# Substitutions in a minibinder against a DUF5675 domain-containing protein

The target was a DUF5675 domain-containing protein.

Target sequence: MPNVILERFAYSPDGTFGRLSLPNGKSFFTVERPWLSNKPYESCIPDGIYVMEKRRSPVVERTSGGDYLEGWEITHVPGRTYIMIHPGNWPENFQGCIGVGLNYQIIDERNAVSQSRIAFSQVMAALDGRDTWRLEIRPFLMEYP

Starting binder sequence: MKKAKKVVIRKSDDKLYVEVTFNDGEIIYAPIGSKSEYEAILEMLKNIPFEDEDKKREVLRELEELESEFQ

No experiment stands behind the structures or binding outcomes described here; all are computed predictions.

## 1. E43M

In the starting design, E43 on the binder's helix rested against target F29. Introducing E43M gave essentially no shift in predicted binding, and the starting design remained the running best. Methionine kept the F29 contact, while binder A40 gained one with target R19. The acidic group at position 43 was therefore probably dispensable.

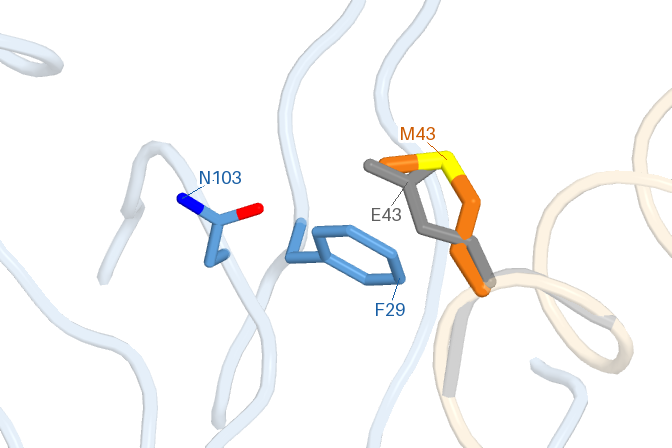
E43M beside target F29 and N103, with the old side chain in gray, the new one in orange and target residues in blue. Dashes in these pictures mark polar contacts in a single prediction; a bond that most other predictions lack is treated as absent in the text.

## 2. Y29I and S36E

Binder Y29, on the third strand, made a backbone hydrogen bond with target Y11 and touched target Y144, while S36 on the binder's helix hydrogen-bonded to target E7. In our computational screen, Y29I with S36E was predicted to weaken binding greatly. No reliable bound arrangement emerged. Losing the aromatic ring or placing an acid beside target E7 could each have been responsible.

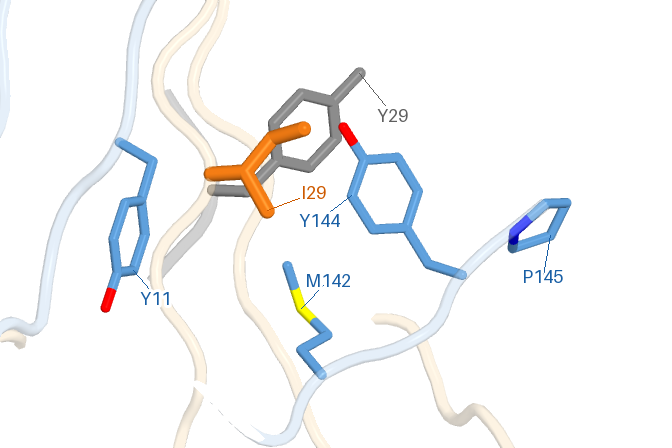
Y29I with target Y11, M142, Y144 and P145.

## 3. A30Y

Binder A30, also on the third strand, only grazed target F9. With A30Y, the modelled association seemed to deteriorate. The mutant could not be placed with confidence, perhaps because a tyrosine ring did not fit where binder and target strands met.

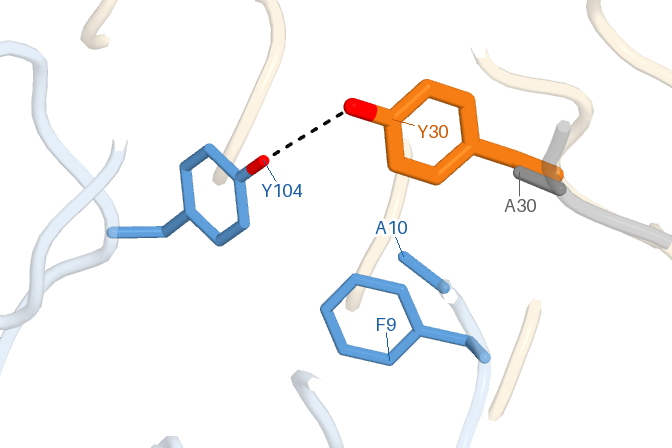
A30Y with target F9, A10 and Y104.

## 4. K2F and A30P

The binder's loop residue K2 lay against target I106 and E109, with a backbone hydrogen bond to the latter, while binder A30 brushed target F9. Introducing K2F and A30P gave a steep decline in predicted binding. The model settled on no convincing complex. Proline may have distorted the strand, although its effect could not be separated from that of K2F.

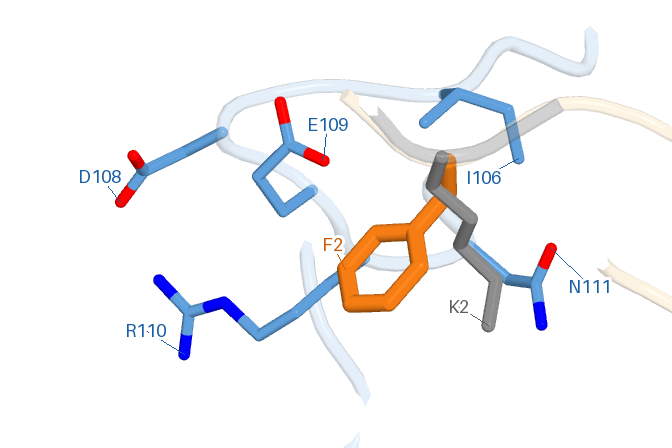
K2F, laid onto the earlier design's pose, with target I106, E109 and N111.

## 5. K2I and I41T

This mutant combined K2I, at the contact with target I106 and E109, with I41T, at a helix position that skimmed target F9. The pair was predicted to weaken binding severely. Without a dependable structure the cause remained open, though threonine is both less hydrophobic than isoleucine and less suited to a helix.

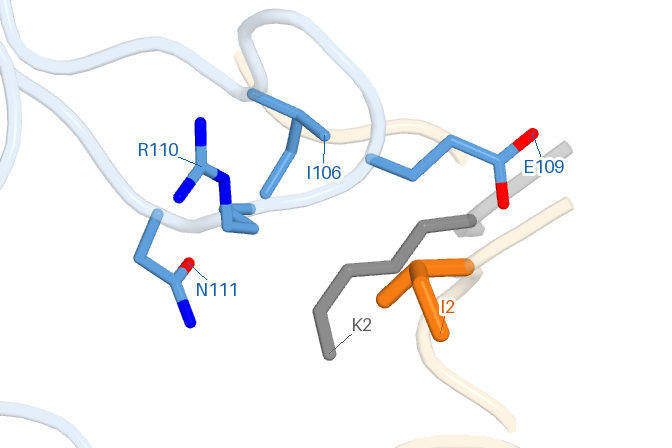
K2I with target I106, E109, R110 and N111.

## 6. I28F

Binder I28, on the third strand, sat against target A10. With I28F, the computed association seemed to worsen. The binder's position became uncertain, possibly because the rigid ring needed more room than isoleucine had occupied.

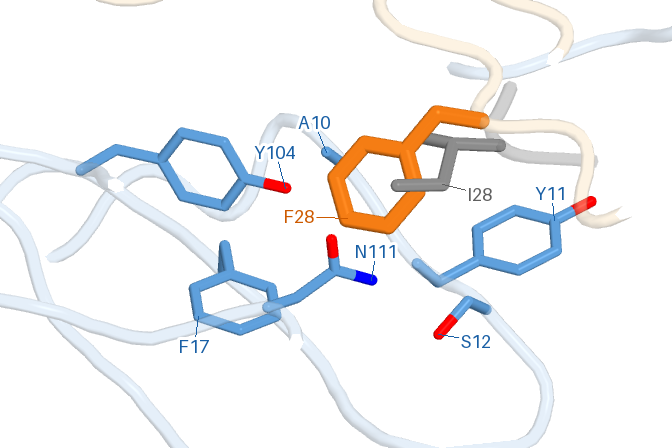
I28F with target A10, Y11, Y104 and N111.

## 7. I28W

I28W placed tryptophan at the same contact with target A10. Its introduction brought a decline in predicted binding, so the starting design was still the running best. Again no trustworthy complex formed, consistent with limited space at this position.

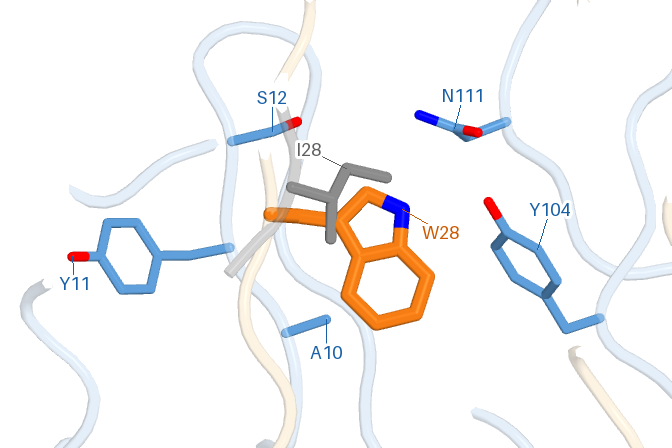
I28W with target A10, S12, Y104 and N111.

## 8. P31K

Binder P31, on the third strand, nestled against target F9, Y11 and M142. In our screen, P31K was predicted to strengthen binding greatly, and this mutant became the running best.

The lysine made a backbone-to-backbone hydrogen bond with target F9 and touched target L141. Proline lacks an amide hydrogen, so its replacement probably let the binder's strand pair further along the target's. Neighbouring contacts also shifted: binder A30 met target A10, and binder E37 met target E7 and F9. Binder I28, Y29 and I48 lost their respective contacts with target A10, Y144 and I106.

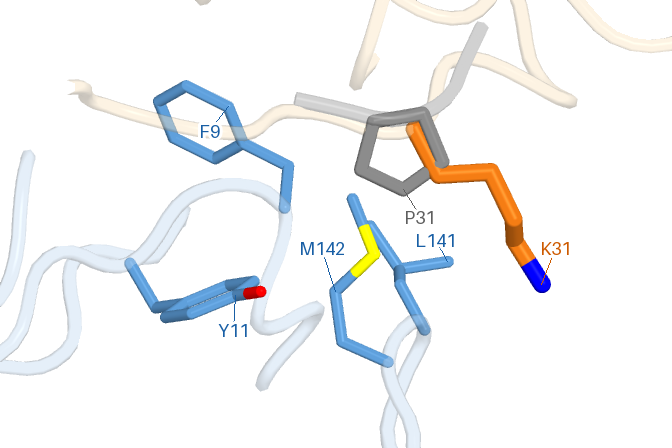
P31K with target F9, Y11, L141 and M142.

## 9. S12K and S36V

Binder S12, on the first strand, had no consistent target contact, whereas binder S36 hydrogen-bonded to target E7. With S12K and S36V, the modelled association seemed to improve, and both were carried forward. Binder K12 likewise found no stable partner, but V36 lay against target E7 and R19, and binder I48 regained target I106. Valine may have suited the aliphatic stems of those charged side chains, although neither substitution was tested alone.

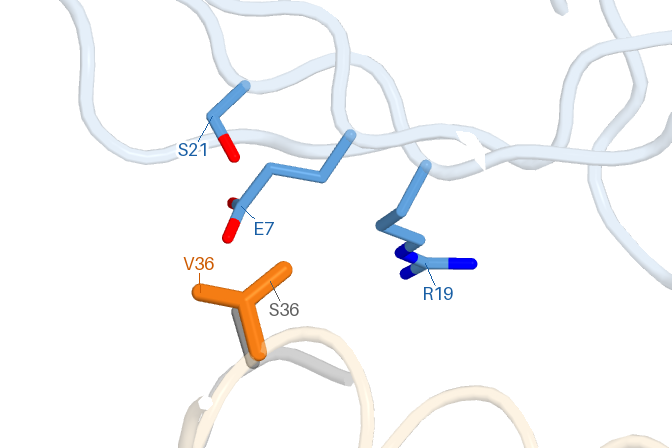
S36V with target E7, R19 and S21.

## 10. E26S

Binder E26, on the third strand, hydrogen-bonded to target S12 and N111 but sat near the like charge of target D14. Introducing E26S gave no clear shift in predicted binding, and it was not retained. Serine made no lasting contact, and binder I48 parted from target I106. Relief of the repulsion may have offset the lost hydrogen bonds.

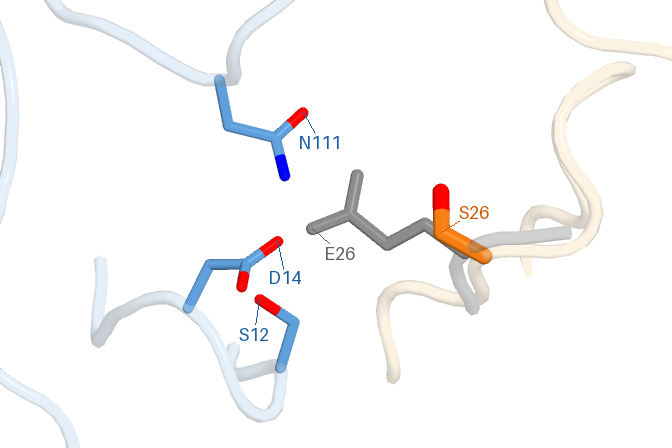
E26S with target S12, D14 and N111.

## 11. E37R

On the binder's helix, E37 touched target F9 and the similarly charged target E7. E37R was predicted to strengthen binding and joined the running best.

Arginine kept both contacts and added hydrogen bonds to the backbone of target R8 and P139. The gain plausibly came from replacing a repelled acid with a long donor able to reach backbone carbonyls. Binder Y29 also gained target P145, and binder K31 gained target Y11 and F140, although some contacts disappeared, including a hydrogen bond from binder N47 to target N103.

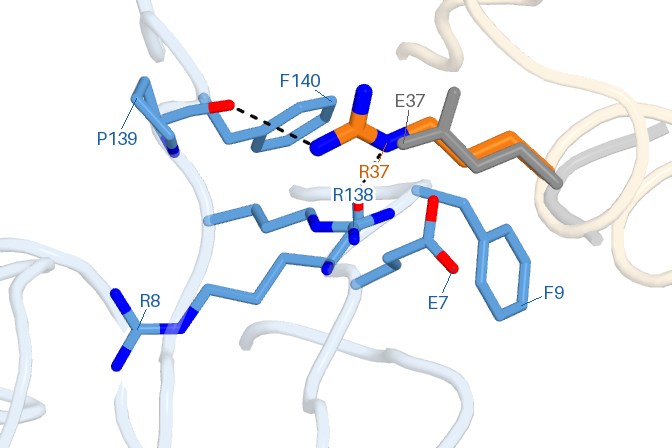
E37R with target E7, R8, F9 and P139.

## 12. I28V

In the running best, binder I28 now leaned on target N111. With I28V, the computed association seemed to hold, and isoleucine was kept. Valine only brushed the surrounding target residues, while binder P49 gained contact with target I106. Close packing at position 28 apparently contributed little.

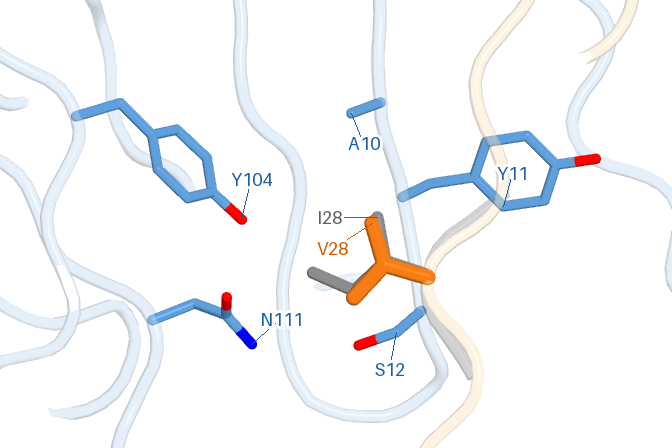
I28V with target A10, Y11, S12, Y104 and N111.

## 13. F22Y

Binder F22, on the second strand, lay against target I106. Introducing F22Y left predicted binding about level, and the running best stood. Tyrosine preserved that contact and hydrogen-bonded to target N111, while binder I28 shifted from N111 to target A10, Y11 and S12. The new bond may merely have repaid the cost of removing water from the hydroxyl.

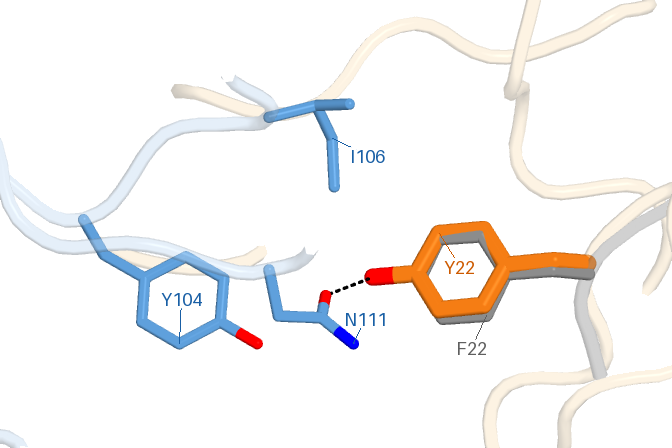
F22Y with target Y104, I106 and N111.

## 14. A40M

Binder A40 faced target F9 from the helix. In our screen, A40M was predicted to weaken binding and was set aside. Methionine reached target R19 and F29 as well as F9, and binder E39 formed a salt bridge with R19. However, binder I28 lost target N111 and binder I48 lost target I106, suggesting that the added bulk disturbed the fit elsewhere.

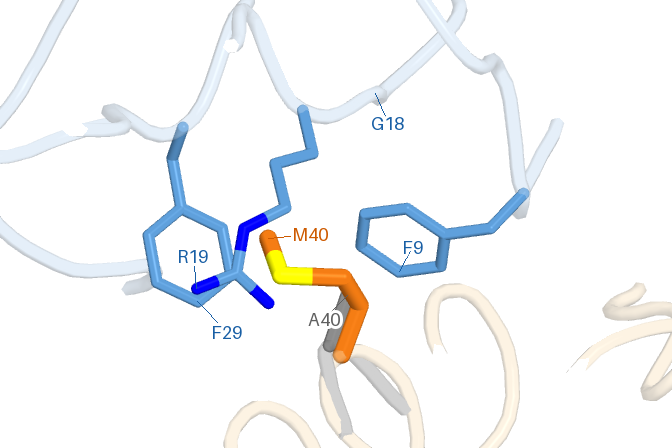
A40M with target F9, G18, R19 and F29.

## 15. K2H and K31T

Binder K2 still touched target I106 and E109. Binder K31 paired with target F9, lay along target Y11 and F140, and hydrogen-bonded to the backbone of target L141. With K2H and K31T, the modelled association seemed to deteriorate.

Histidine reproduced the contacts of K2. Threonine kept the strand pairing and touched target F140, L141 and M142, but lacked the bond to L141. Despite a new salt bridge between binder R37 and target E7, binder F22, Y29 and M44 lost target I106, Y144 and F9, respectively. Lysine's reach at position 31 may have mattered, though K2H could also have contributed.

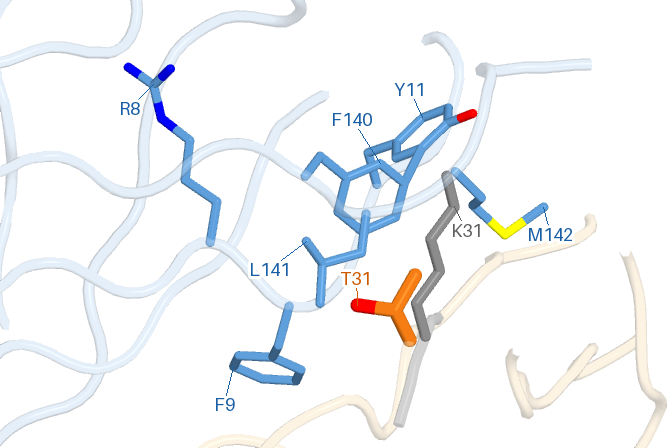
K31T with target F9, Y11, F140, L141 and M142.

## 16. I28Y and I48W

Binder I28 touched target N111, and the binder's loop residue I48 rested on target Y104 and I106. Introducing I28Y and I48W gave a large decline in predicted binding. No credible complex was obtained. Two bulky rings probably crowded this region, in keeping with the earlier aromatic substitutions at position 28.

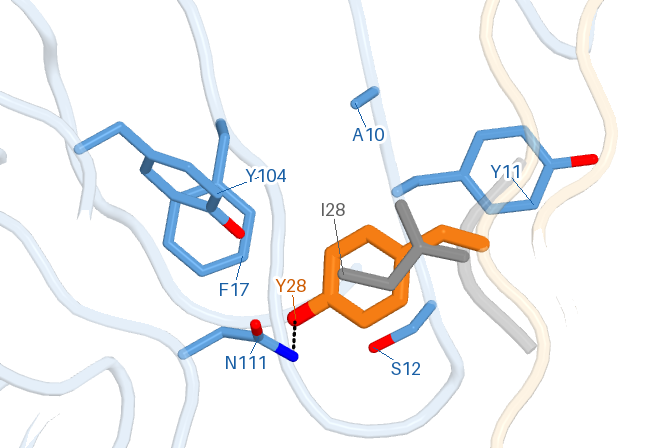
I28Y with target A10, Y11, Y104 and N111.

## 17. I28L

I28L changed the branching, but not the size, of the binder side chain touching target N111. It was predicted to leave binding essentially unchanged and was not adopted. Leucine met target A10 and Y11 instead, and binder E26 settled against target S12. The position thus appeared to accept modest aliphatic residues more readily than aromatic ones.

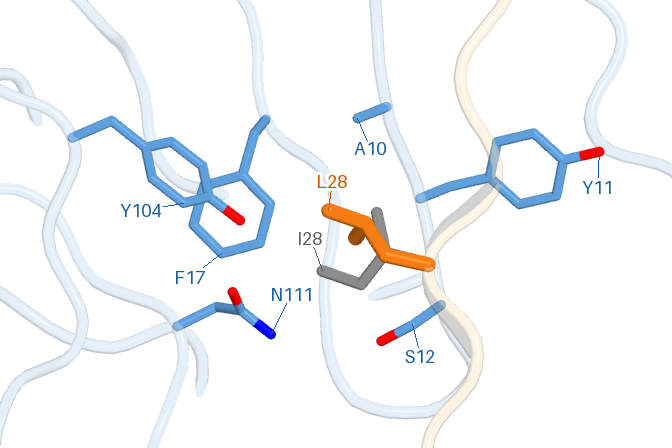
I28L with target A10, Y11, S12 and N111.

## 18. K31Y and I48N

Binder K31 engaged target F9, Y11, F140 and L141, while binder I48 spanned target Y104 and I106. With K31Y and I48N, the computed association seemed to deteriorate sharply.

Tyrosine retained the backbone bond to F9 but otherwise only rested on L141, and asparagine kept only Y104. Although a few contacts appeared elsewhere, binder M44 lost target F9 and binder N47 lost its hydrogen bond to the backbone of target Y104. Losing lysine's interactions, making a hydrophobic contact polar, or both could explain the result.

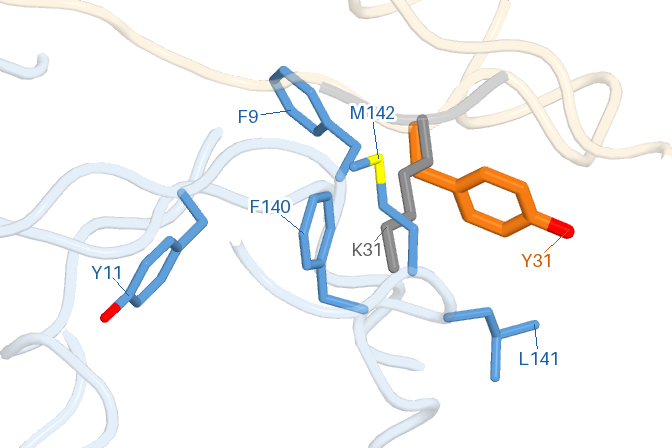
K31Y with target F9, Y11, F140 and L141.

## 19. E26Q and E43D

Binder E26 hydrogen-bonded to target S12 and N111 near target D14, and binder E43 touched target F29. In our screen, E26Q with E43D was predicted to leave binding about the same, so neither was kept. Glutamine bonded to target D14 and N111, and aspartate maintained the F29 contact. As before, both positions seemed tolerant.

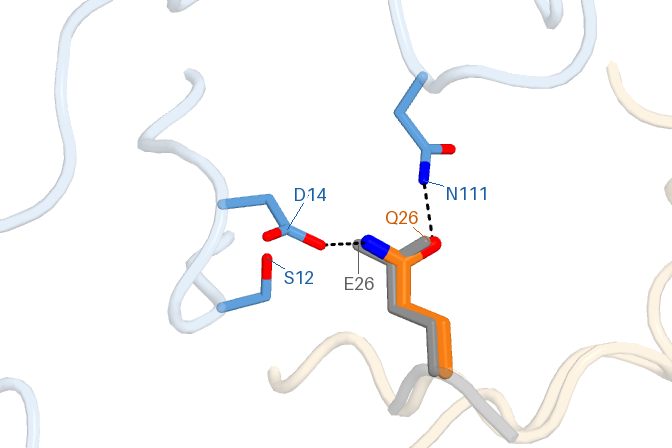
E26Q with target S12, D14 and N111.

## The final design and what the predictions favor

The best design overall was mutant 11, which carried S12K, P31K, S36V and E37R and was predicted to bind far better than the starting design.

Final binder sequence: MKKAKKVVIRKKDDKLYVEVTFNDGEIIYAKIGSKVRYEAILEMLKNIPFEDEDKKREVLRELEELESEFQ

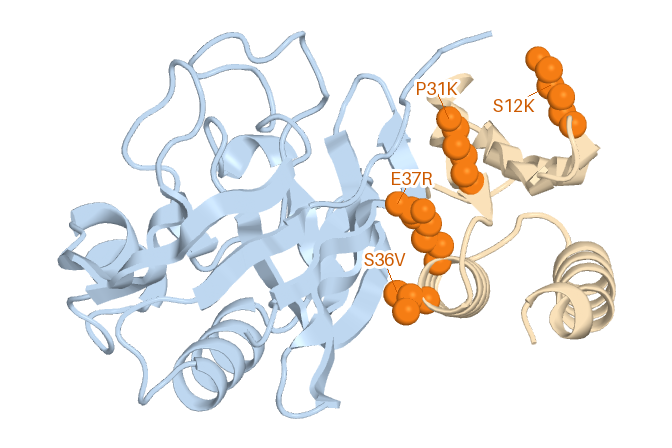
The whole final complex, with the target in pale blue, the binder in pale orange and side chains that differ from the start as orange spheres.

The predictions favor a binder strand that pairs through positions 29 and 31 with the backbone of target Y11 and F9. Position 31 appears to need an amide hydrogen, and lysine there also reaches target F140 and L141. On the binder's helix, they favor arginine over glutamate at 37, beside target E7, and possibly valine at 36, whose benefit was seen only alongside S12K.

Hydrophobic contacts carry much of the remaining modelled interface: binder A40, I41 and M44 cover target F9, while binder F22, M44 and I48 cover the patch formed by target Y104 and I106. Binder positions 26 and 43 allow some variety, and 22 accepts phenylalanine or tyrosine.

The predictions also favor restraint in size, with isoleucine, valine or leucine at binder position 28 and alanine at 30 and 40. They argue against aromatic rings at 28 or 30, proline at 31, methionine at 40 and an acid facing target E7. Replacing binder K2, Y29, I41 or I48 also calls for caution, although that evidence comes only from double mutants.